The target is a HEPN domain-containing protein from Gammaproteobacteria.

Target sequence: MEKRRRQKYSLLEPIVVQSGNQYQNAASVLASTDGNLWVACINASLAIEIYLKSFLITEHQVQGYSRFMGTVHKSHDLAKLFKKLHPQKQSVLLEAVKHVAPGIDLVAELTKYRNVFTNARYTFEPNNVPSMGSDLINLASVLRRAVIHIINVHYPVIKPIGLEKAVNEILSTRQT

Starting minibinder sequence: MPSARNRSTYDELLRRLQRIERDPAFRADDGSAGSVRDRESYHRARTVARLLALIILRADAEQ

The predicted pose of the binder on its target:
Amino acid sequence: MEKRRRQKYSLLEPIVVQSGNQYQNAASVLASTDGNLWVACINASLAIEIYLKSFLITEHQVQGYSRFMGTVHKSHDLAKLFKKLHPQKQSVLLEAVKHVAPGIDLVAELTKYRNVFTNARYTFEPNNVPSMGSDLINLASVLRRAVIHIINVHYPVIKPIGLEKAVNEILSTRQT
Amino acid sequence: MPSARNRSTYDELLRRLQRIERDPAFRADDGSAGSVRDRESYHRARTVARLLALIILRADAEQ
Repeated sequence: MEKRRRQKYSLLEPIVVQSGNQYQNAASVLASTDGNLWVACINASLAIEIYLKSFLITEHQVQGYSRFMGTVHKSHDLAKLFKKLHPQKQSVLLEAVKHVAPGIDLVAELTKYRNVFTNARYTFEPNNVPSMGSDLINLASVLRRAVIHIINVHYPVIKPIGLEKAVNEILSTRQT
Repeated sequence: MPSARNRSTYDELLRRLQRIERDPAFRADDGSAGSVRDRESYHRARTVARLLALIILRADAEQ
């Protein structure tokens, strides 16, 4: 049973990472279709944002506070979000990126693309989409691989036994 | 592989649990005294959702 206390330095929230993967999948599909590169970039930017936000969960943020922390962290500025990570989490993420994509300077890339989602409100297709799109979509893929690396190193392997029954019990108490 | 069901089944179960998280009784500003049982149900749902997410994330990475 999870207590209502702050978990100091928990690395990332897998539920949030899974949400990020949905946007990364969308970006990948859109990037392979004609005329959708800008929308692919928007989805890639959202995935990156969500991966960064996955590190901002605290132990005190149980029930609603995880969603509240997500609400409080409404910034779309990718460089600012990275700077909000606890220094230990910054180091873990930088190490993971170096492992999965050693040629990527994560801080430089997040700084370069920091405003893509914010600027989407004012343009449908900026002049630099062809050059930016490939690199930004690659960055989202790099971050996906980095957070999976962190999970593989730091999180337990889960056996699925009993989980479906537990889900069904939870859902049945909420029917009507 | 999870319990002989394919990965899409666990993905649907996770989505259903995440809708419980978005229930007004579980919102971030729920400092109300009126939902102790709902908070305990929320904790269990979130714990199970986290375990499902770990299974899904690893399965996707192996593909």

All structures and outcomes here are computed predictions, untested by experiment.

Could you tell me whether L17R with L57Y improves this binder's affinity for the target?

Prediction: No, modelled affinity drops sharply, and the starting design remains the incumbent, the best so far. Binder Leu17 originally rests on target Val167 and Ile170, and binder Leu57 sits among target Pro14, Val17, Gln18 and Ile148. The candidate cannot be placed reliably. Charge on a hydrophobic patch or an oversized ring could be responsible.

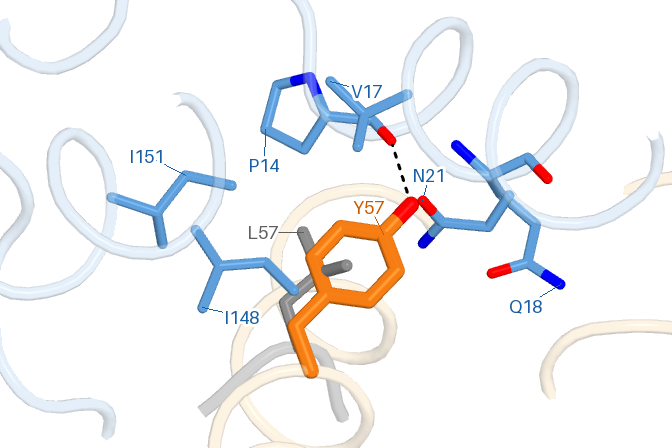
L57Y is shown with the old side chain gray, the new one orange, and target residues including Pro14, Val17, Gln18 and Ile148 blue. Here and below, any dashes link polar atoms that lie close in one sampled model; some don't hold up in repeat predictions, and the text doesn't count them.

Is binding preserved in the Q18M, R46H candidate?

Prediction: Yes, computed binding is essentially preserved, and the incumbent stays. Binder Met18 touches target Ile15 as glutamine did. At binder position 46, histidine trades a salt bridge to target Glu13 for a hydrogen bond and adds target Phe68. Binder Asp23 loses its salt bridge to target Arg174, so neither bridge seems essential.

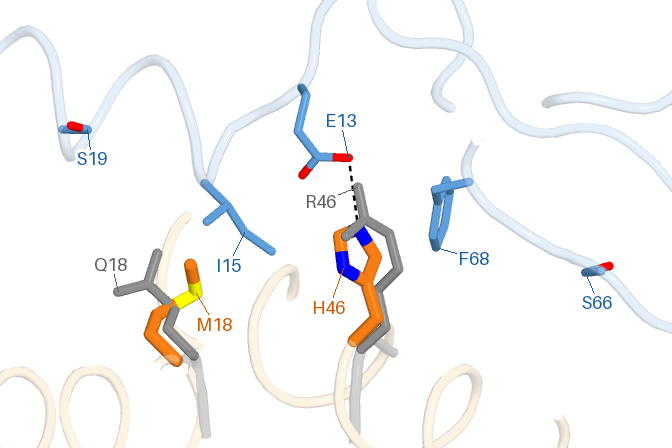
R46H and Q18M appear with target Glu13, Ile15 and Phe68.

Would the M1L, R22V candidate outcompete the incumbent?

Prediction: Plausibly not; they look evenly matched, and neither change is kept. Binder Met1 only grazes target Pro160, while binder Leu1 and both residues at position 22 lack a lasting partner. Salt bridges gained elsewhere bring no evident benefit.

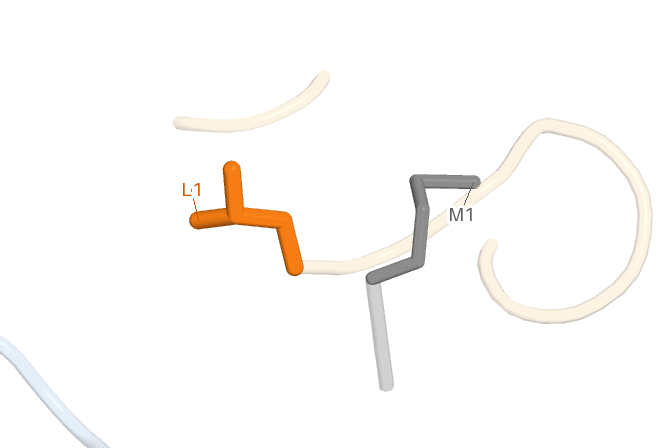
M1L is shown with no target residue close enough to draw.

Would the R16K, I20L candidate bind better or worse than the incumbent?

Prediction: Far better in the model, and it becomes the incumbent. In the binder's first helix, position 16 moves from target Leu171 to Ile170, and position 20 releases target Leu171 and Arg174. The pose shifts: binder Thr9, Tyr10 and Glu12 gain target Val167, Gln18 and Leu171, respectively, while binder Leu13 and Leu17 lose contacts. The reseated helix may explain the gain, but neither change can be credited alone.

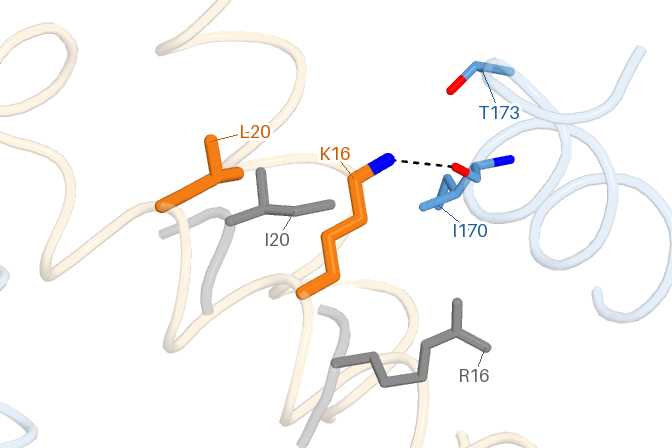
R16K and I20L appear with target Ile170 and Thr173, the old binder overlaid on the new pose.

Can you say whether R50D with L57W improves affinity?

Prediction: No, expected affinity falls steeply, and both are discarded. In the incumbent, binder Arg50 forms a salt bridge with target Glu13, and binder Leu57 occupies the patch around target Val17. No dependable pose emerges. Aspartate may repel Glu13, and tryptophan, like tyrosine, may be too bulky.

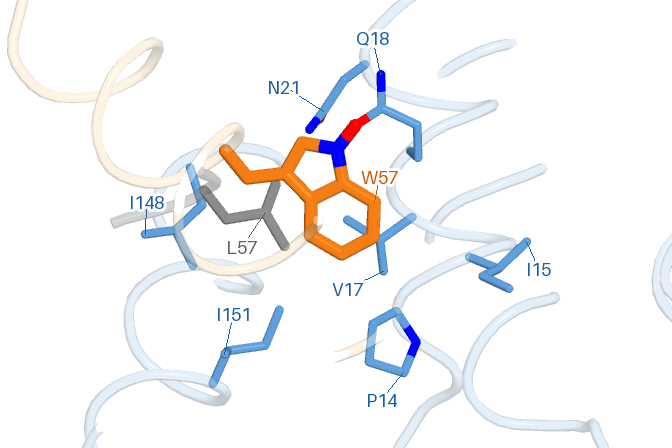
L57W appears with target Pro14, Val17, Gln18 and Ile148.

Is binding preserved with R50G and L51E?

Prediction: No, modelled binding is reduced, and the incumbent stands. Binder Gly50 gives up the bridge to target Glu13 and only brushes Pro14 and Ile15. Binder Glu51 keeps leucine's partners, target Ile158 and Leu163, which probably suit a charge poorly. The first helix also slips back toward its starting contacts.

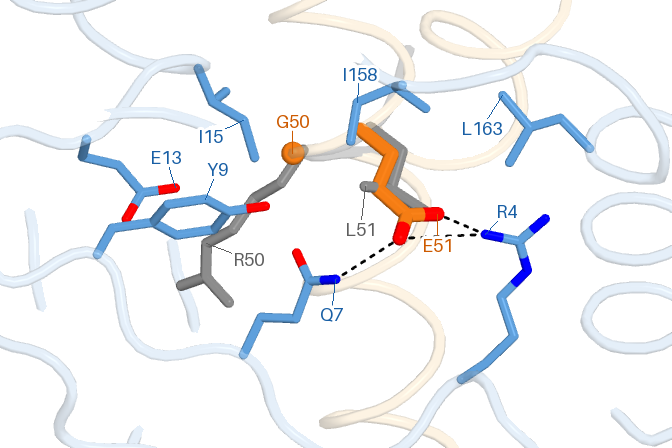
R50G and L51E appear with target Glu13, Ile15, Ile158 and Leu163.

Would the R27H, A49H candidate outcompete the incumbent?

Prediction: No, it is expected to lose and is set aside. Binder position 27 has no stable contact either way, while binder His49 meets target Ile15 as alanine did. The ring may crowd that spot, although the contacts, which include gains elsewhere, do not explain the loss.

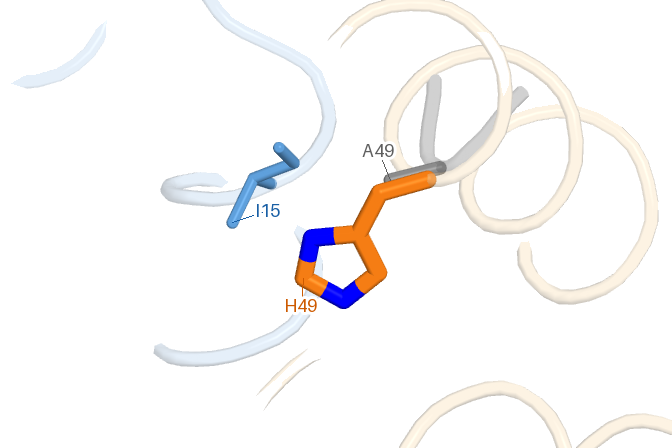
A49H appears beside target Ile15.

Would the E12P, L54Y candidate bind better or worse than the incumbent?

Prediction: Far worse in the model, so neither change survives. Binder Glu12 lies against target Leu171, and binder Leu54 nestles among target Pro14, Ile151, Tyr155 and Ile158. After the changes, the pose is uncertain. Proline could disrupt the first helix, and tyrosine could overfill the hydrophobic pocket.

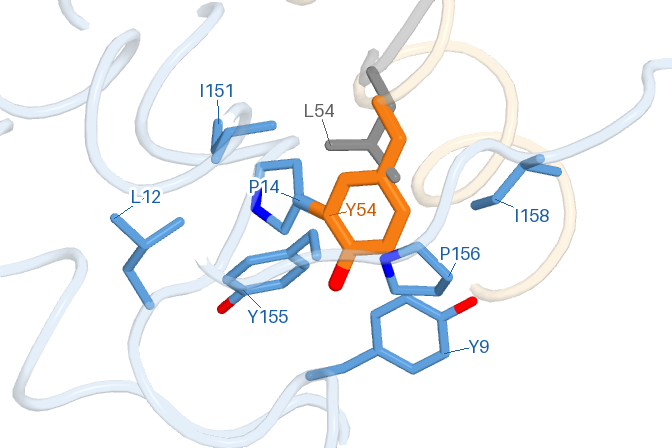
L54Y appears among target Pro14, Ile151, Tyr155 and Ile158.

Could you tell me whether L13I with R39L improves affinity?

Prediction: No, computed affinity is steady, and the incumbent stays. Binder Ile13 keeps target Leu171 but lets go of Ile170, while binder position 39, previously free, reaches target Tyr65. These and other packing gains and losses may cancel.

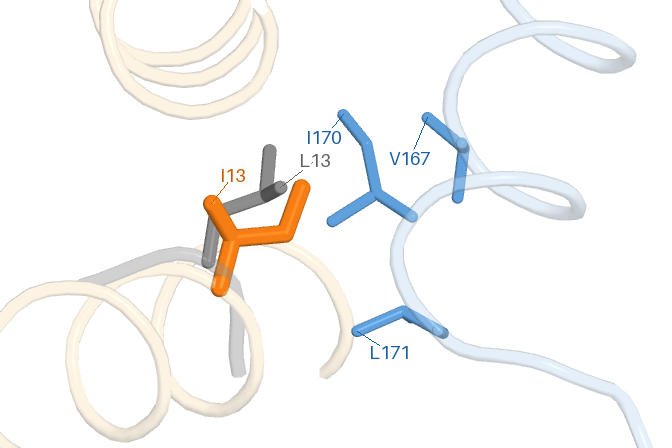
L13I appears with target Val167, Ile170 and Leu171.

Is binding preserved with R7H and E21I?

Prediction: No, modelled binding weakens, and both are dropped. Binder Arg7 skims target Gln18, and binder Glu21 skims target Tyr65 and Phe68; neither replacement holds a contact. Such faint losses explain little, but the first helix again returns toward its starting contacts.

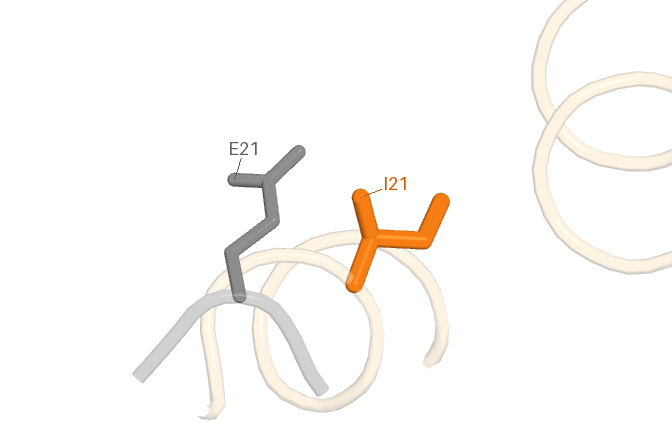
E21I is shown with the old binder overlaid on the new pose and no target residue near enough to draw.

Would the L51A, A53Q candidate outcompete the incumbent?

Prediction: No, it is expected to lose heavily and is not kept. Binder Ala51 retains target Ile158 but no longer reaches Leu163. Binder Gln53 keeps target Pro14, leaves Ile15 and hydrogen-bonds to Gln18. That bond probably cannot repay the lost packing, which includes binder Leu54 against target Ile151.

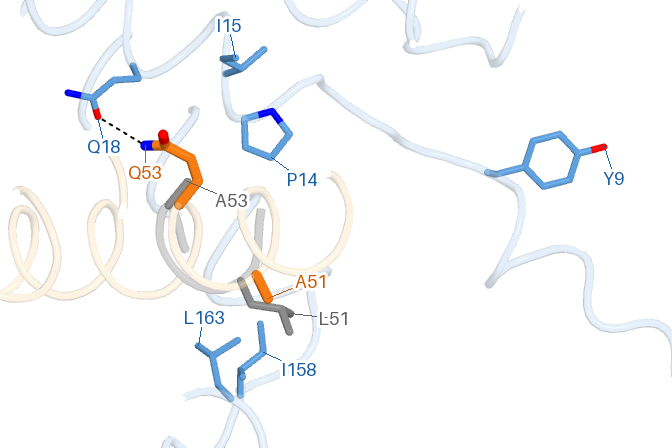
A53Q and L51A appear with target Pro14, Gln18, Ile158 and Leu163.

Would the E12S, L51K candidate bind better or worse than the incumbent?

Prediction: Worse in the model, so the incumbent holds. Binder Ser12 loses target Leu171, and the first helix slides back. Binder Lys51 still touches target Ile158 and Leu163. Together with the glutamate result, this suggests that the patch dislikes either charge, though neither was tried alone.

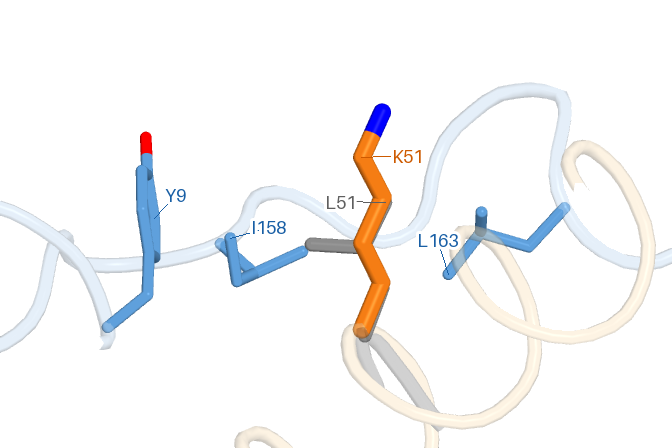
L51K appears with target Tyr9, Ile158 and Leu163.

Can you say whether R46T with L57V improves affinity?

Prediction: No, expected affinity drops, and both are discarded. Binder position 46 exchanges a glancing touch on target Ile15 for contact with Phe68. Binder Val57 keeps target Val17, Gln18 and Ile148 but misses Pro14, and the first helix slips back. Valine may be too short where aromatic rings seem too large.

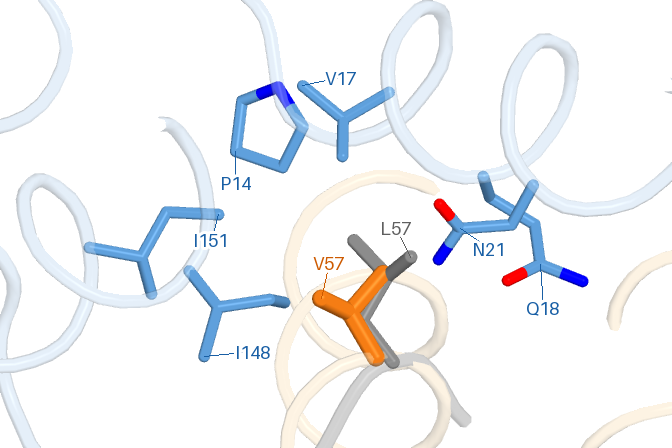
L57V appears with target Pro14, Val17, Gln18 and Ile148.

Is binding preserved with Q18E and E21R?

Prediction: Yes, computed binding is about the same, and the incumbent remains. Binder position 18 has no settled partner before or after, and binder Arg21 gives up only faint contact with target Tyr65 and Phe68. Their marginal involvement probably makes the new charges tolerable.

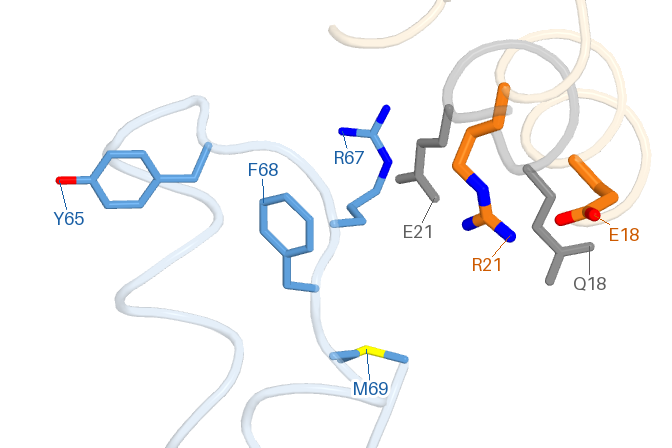
E21R and Q18E appear with target Tyr65, Arg67 and Phe68.

Would the D38L, E40R candidate outcompete the incumbent?

Prediction: Yes, plausibly it would, and it becomes the incumbent. Neither position, both in the binder's third helix, holds the target before or after. Elsewhere, binder Glu21 now rests against target Gly64 and hydrogen-bonds to Ser66 and the backbone of Tyr65. The benefit is presumably indirect and cannot be assigned to either change.

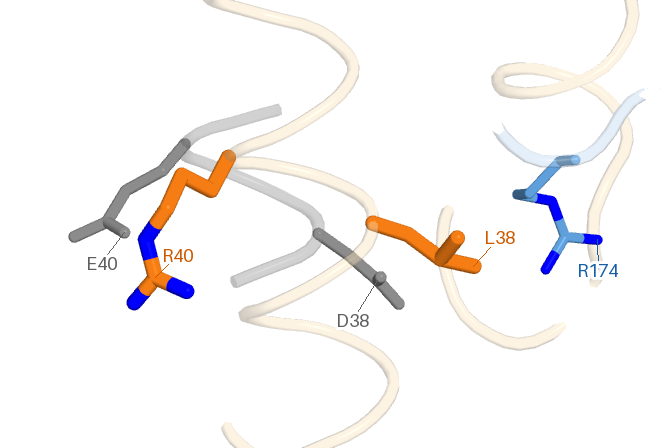
D38L and E40R appear with target Arg174.

Would the D23Y, R39D candidate bind better or worse than the incumbent?

Prediction: Far worse in the model, so neither change is adopted. Binder position 23, previously free, now leans on target Arg174, while binder position 39 loses a light touch on target Gln63. The first helix reverts toward its starting contacts, which may matter more than either local difference.

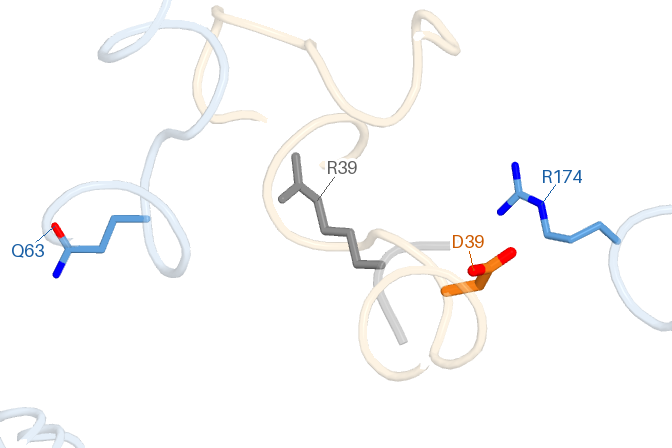
R39D appears with target Gln63 and Arg174.

The best design overall carries R16K, I20L, D38L and E40R, and is predicted to bind far better than the start, with a confidently modelled interface.

Final sequence: MPSARNRSTYDELLRKLQRLERDPAFRADDGSAGSVRLRRSYHRARTVARLLALIILRADAEQ

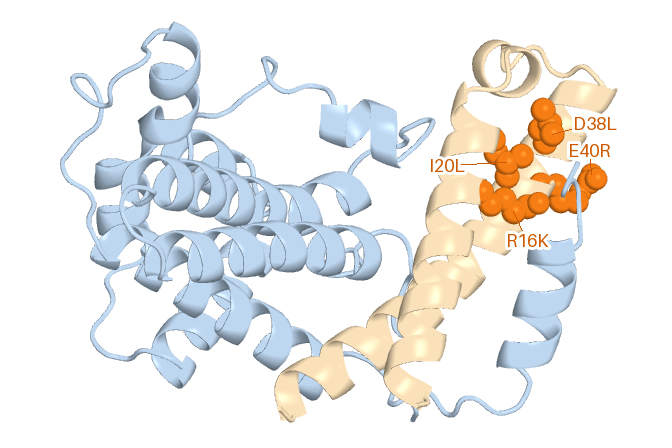
The whole final complex is shown with the target pale blue, the binder pale orange, and side chains that differ from the start as orange spheres.

The predictions favor a binder whose third helix presents medium-sized hydrophobic side chains: Leu51 against target Ile158 and Leu163, Leu54 among target Pro14, Ile151 and Tyr155, and Leu57 spanning target Pro14, Val17 and Ile148. Small side chains seem to suit binder positions 49 and 53, beside target Ile15. Arginines supply the polar contacts, with binder Arg50 pairing with target Glu13, and binder Arg58 hydrogen-bonding to target Asn152 and the nearby backbone, although position 58 is never varied.

They also favor the first helix seated as it is with Lys16 and Leu20, where binder Thr9, Glu12, Leu13 and Lys16 line target Val167, Ile170 and Leu171. Binder Leu38 and Arg40 together appear to help indirectly, perhaps through the hydrogen bonds of binder Glu21.

Because the changes come in pairs, what to avoid is an inference: aromatic rings at binder positions 54 and 57, shorter side chains at 51 and 57, charge at 51, bulk at 49 and 53, loss of Arg50, proline in the first helix, and changes that return that helix to its starting contacts.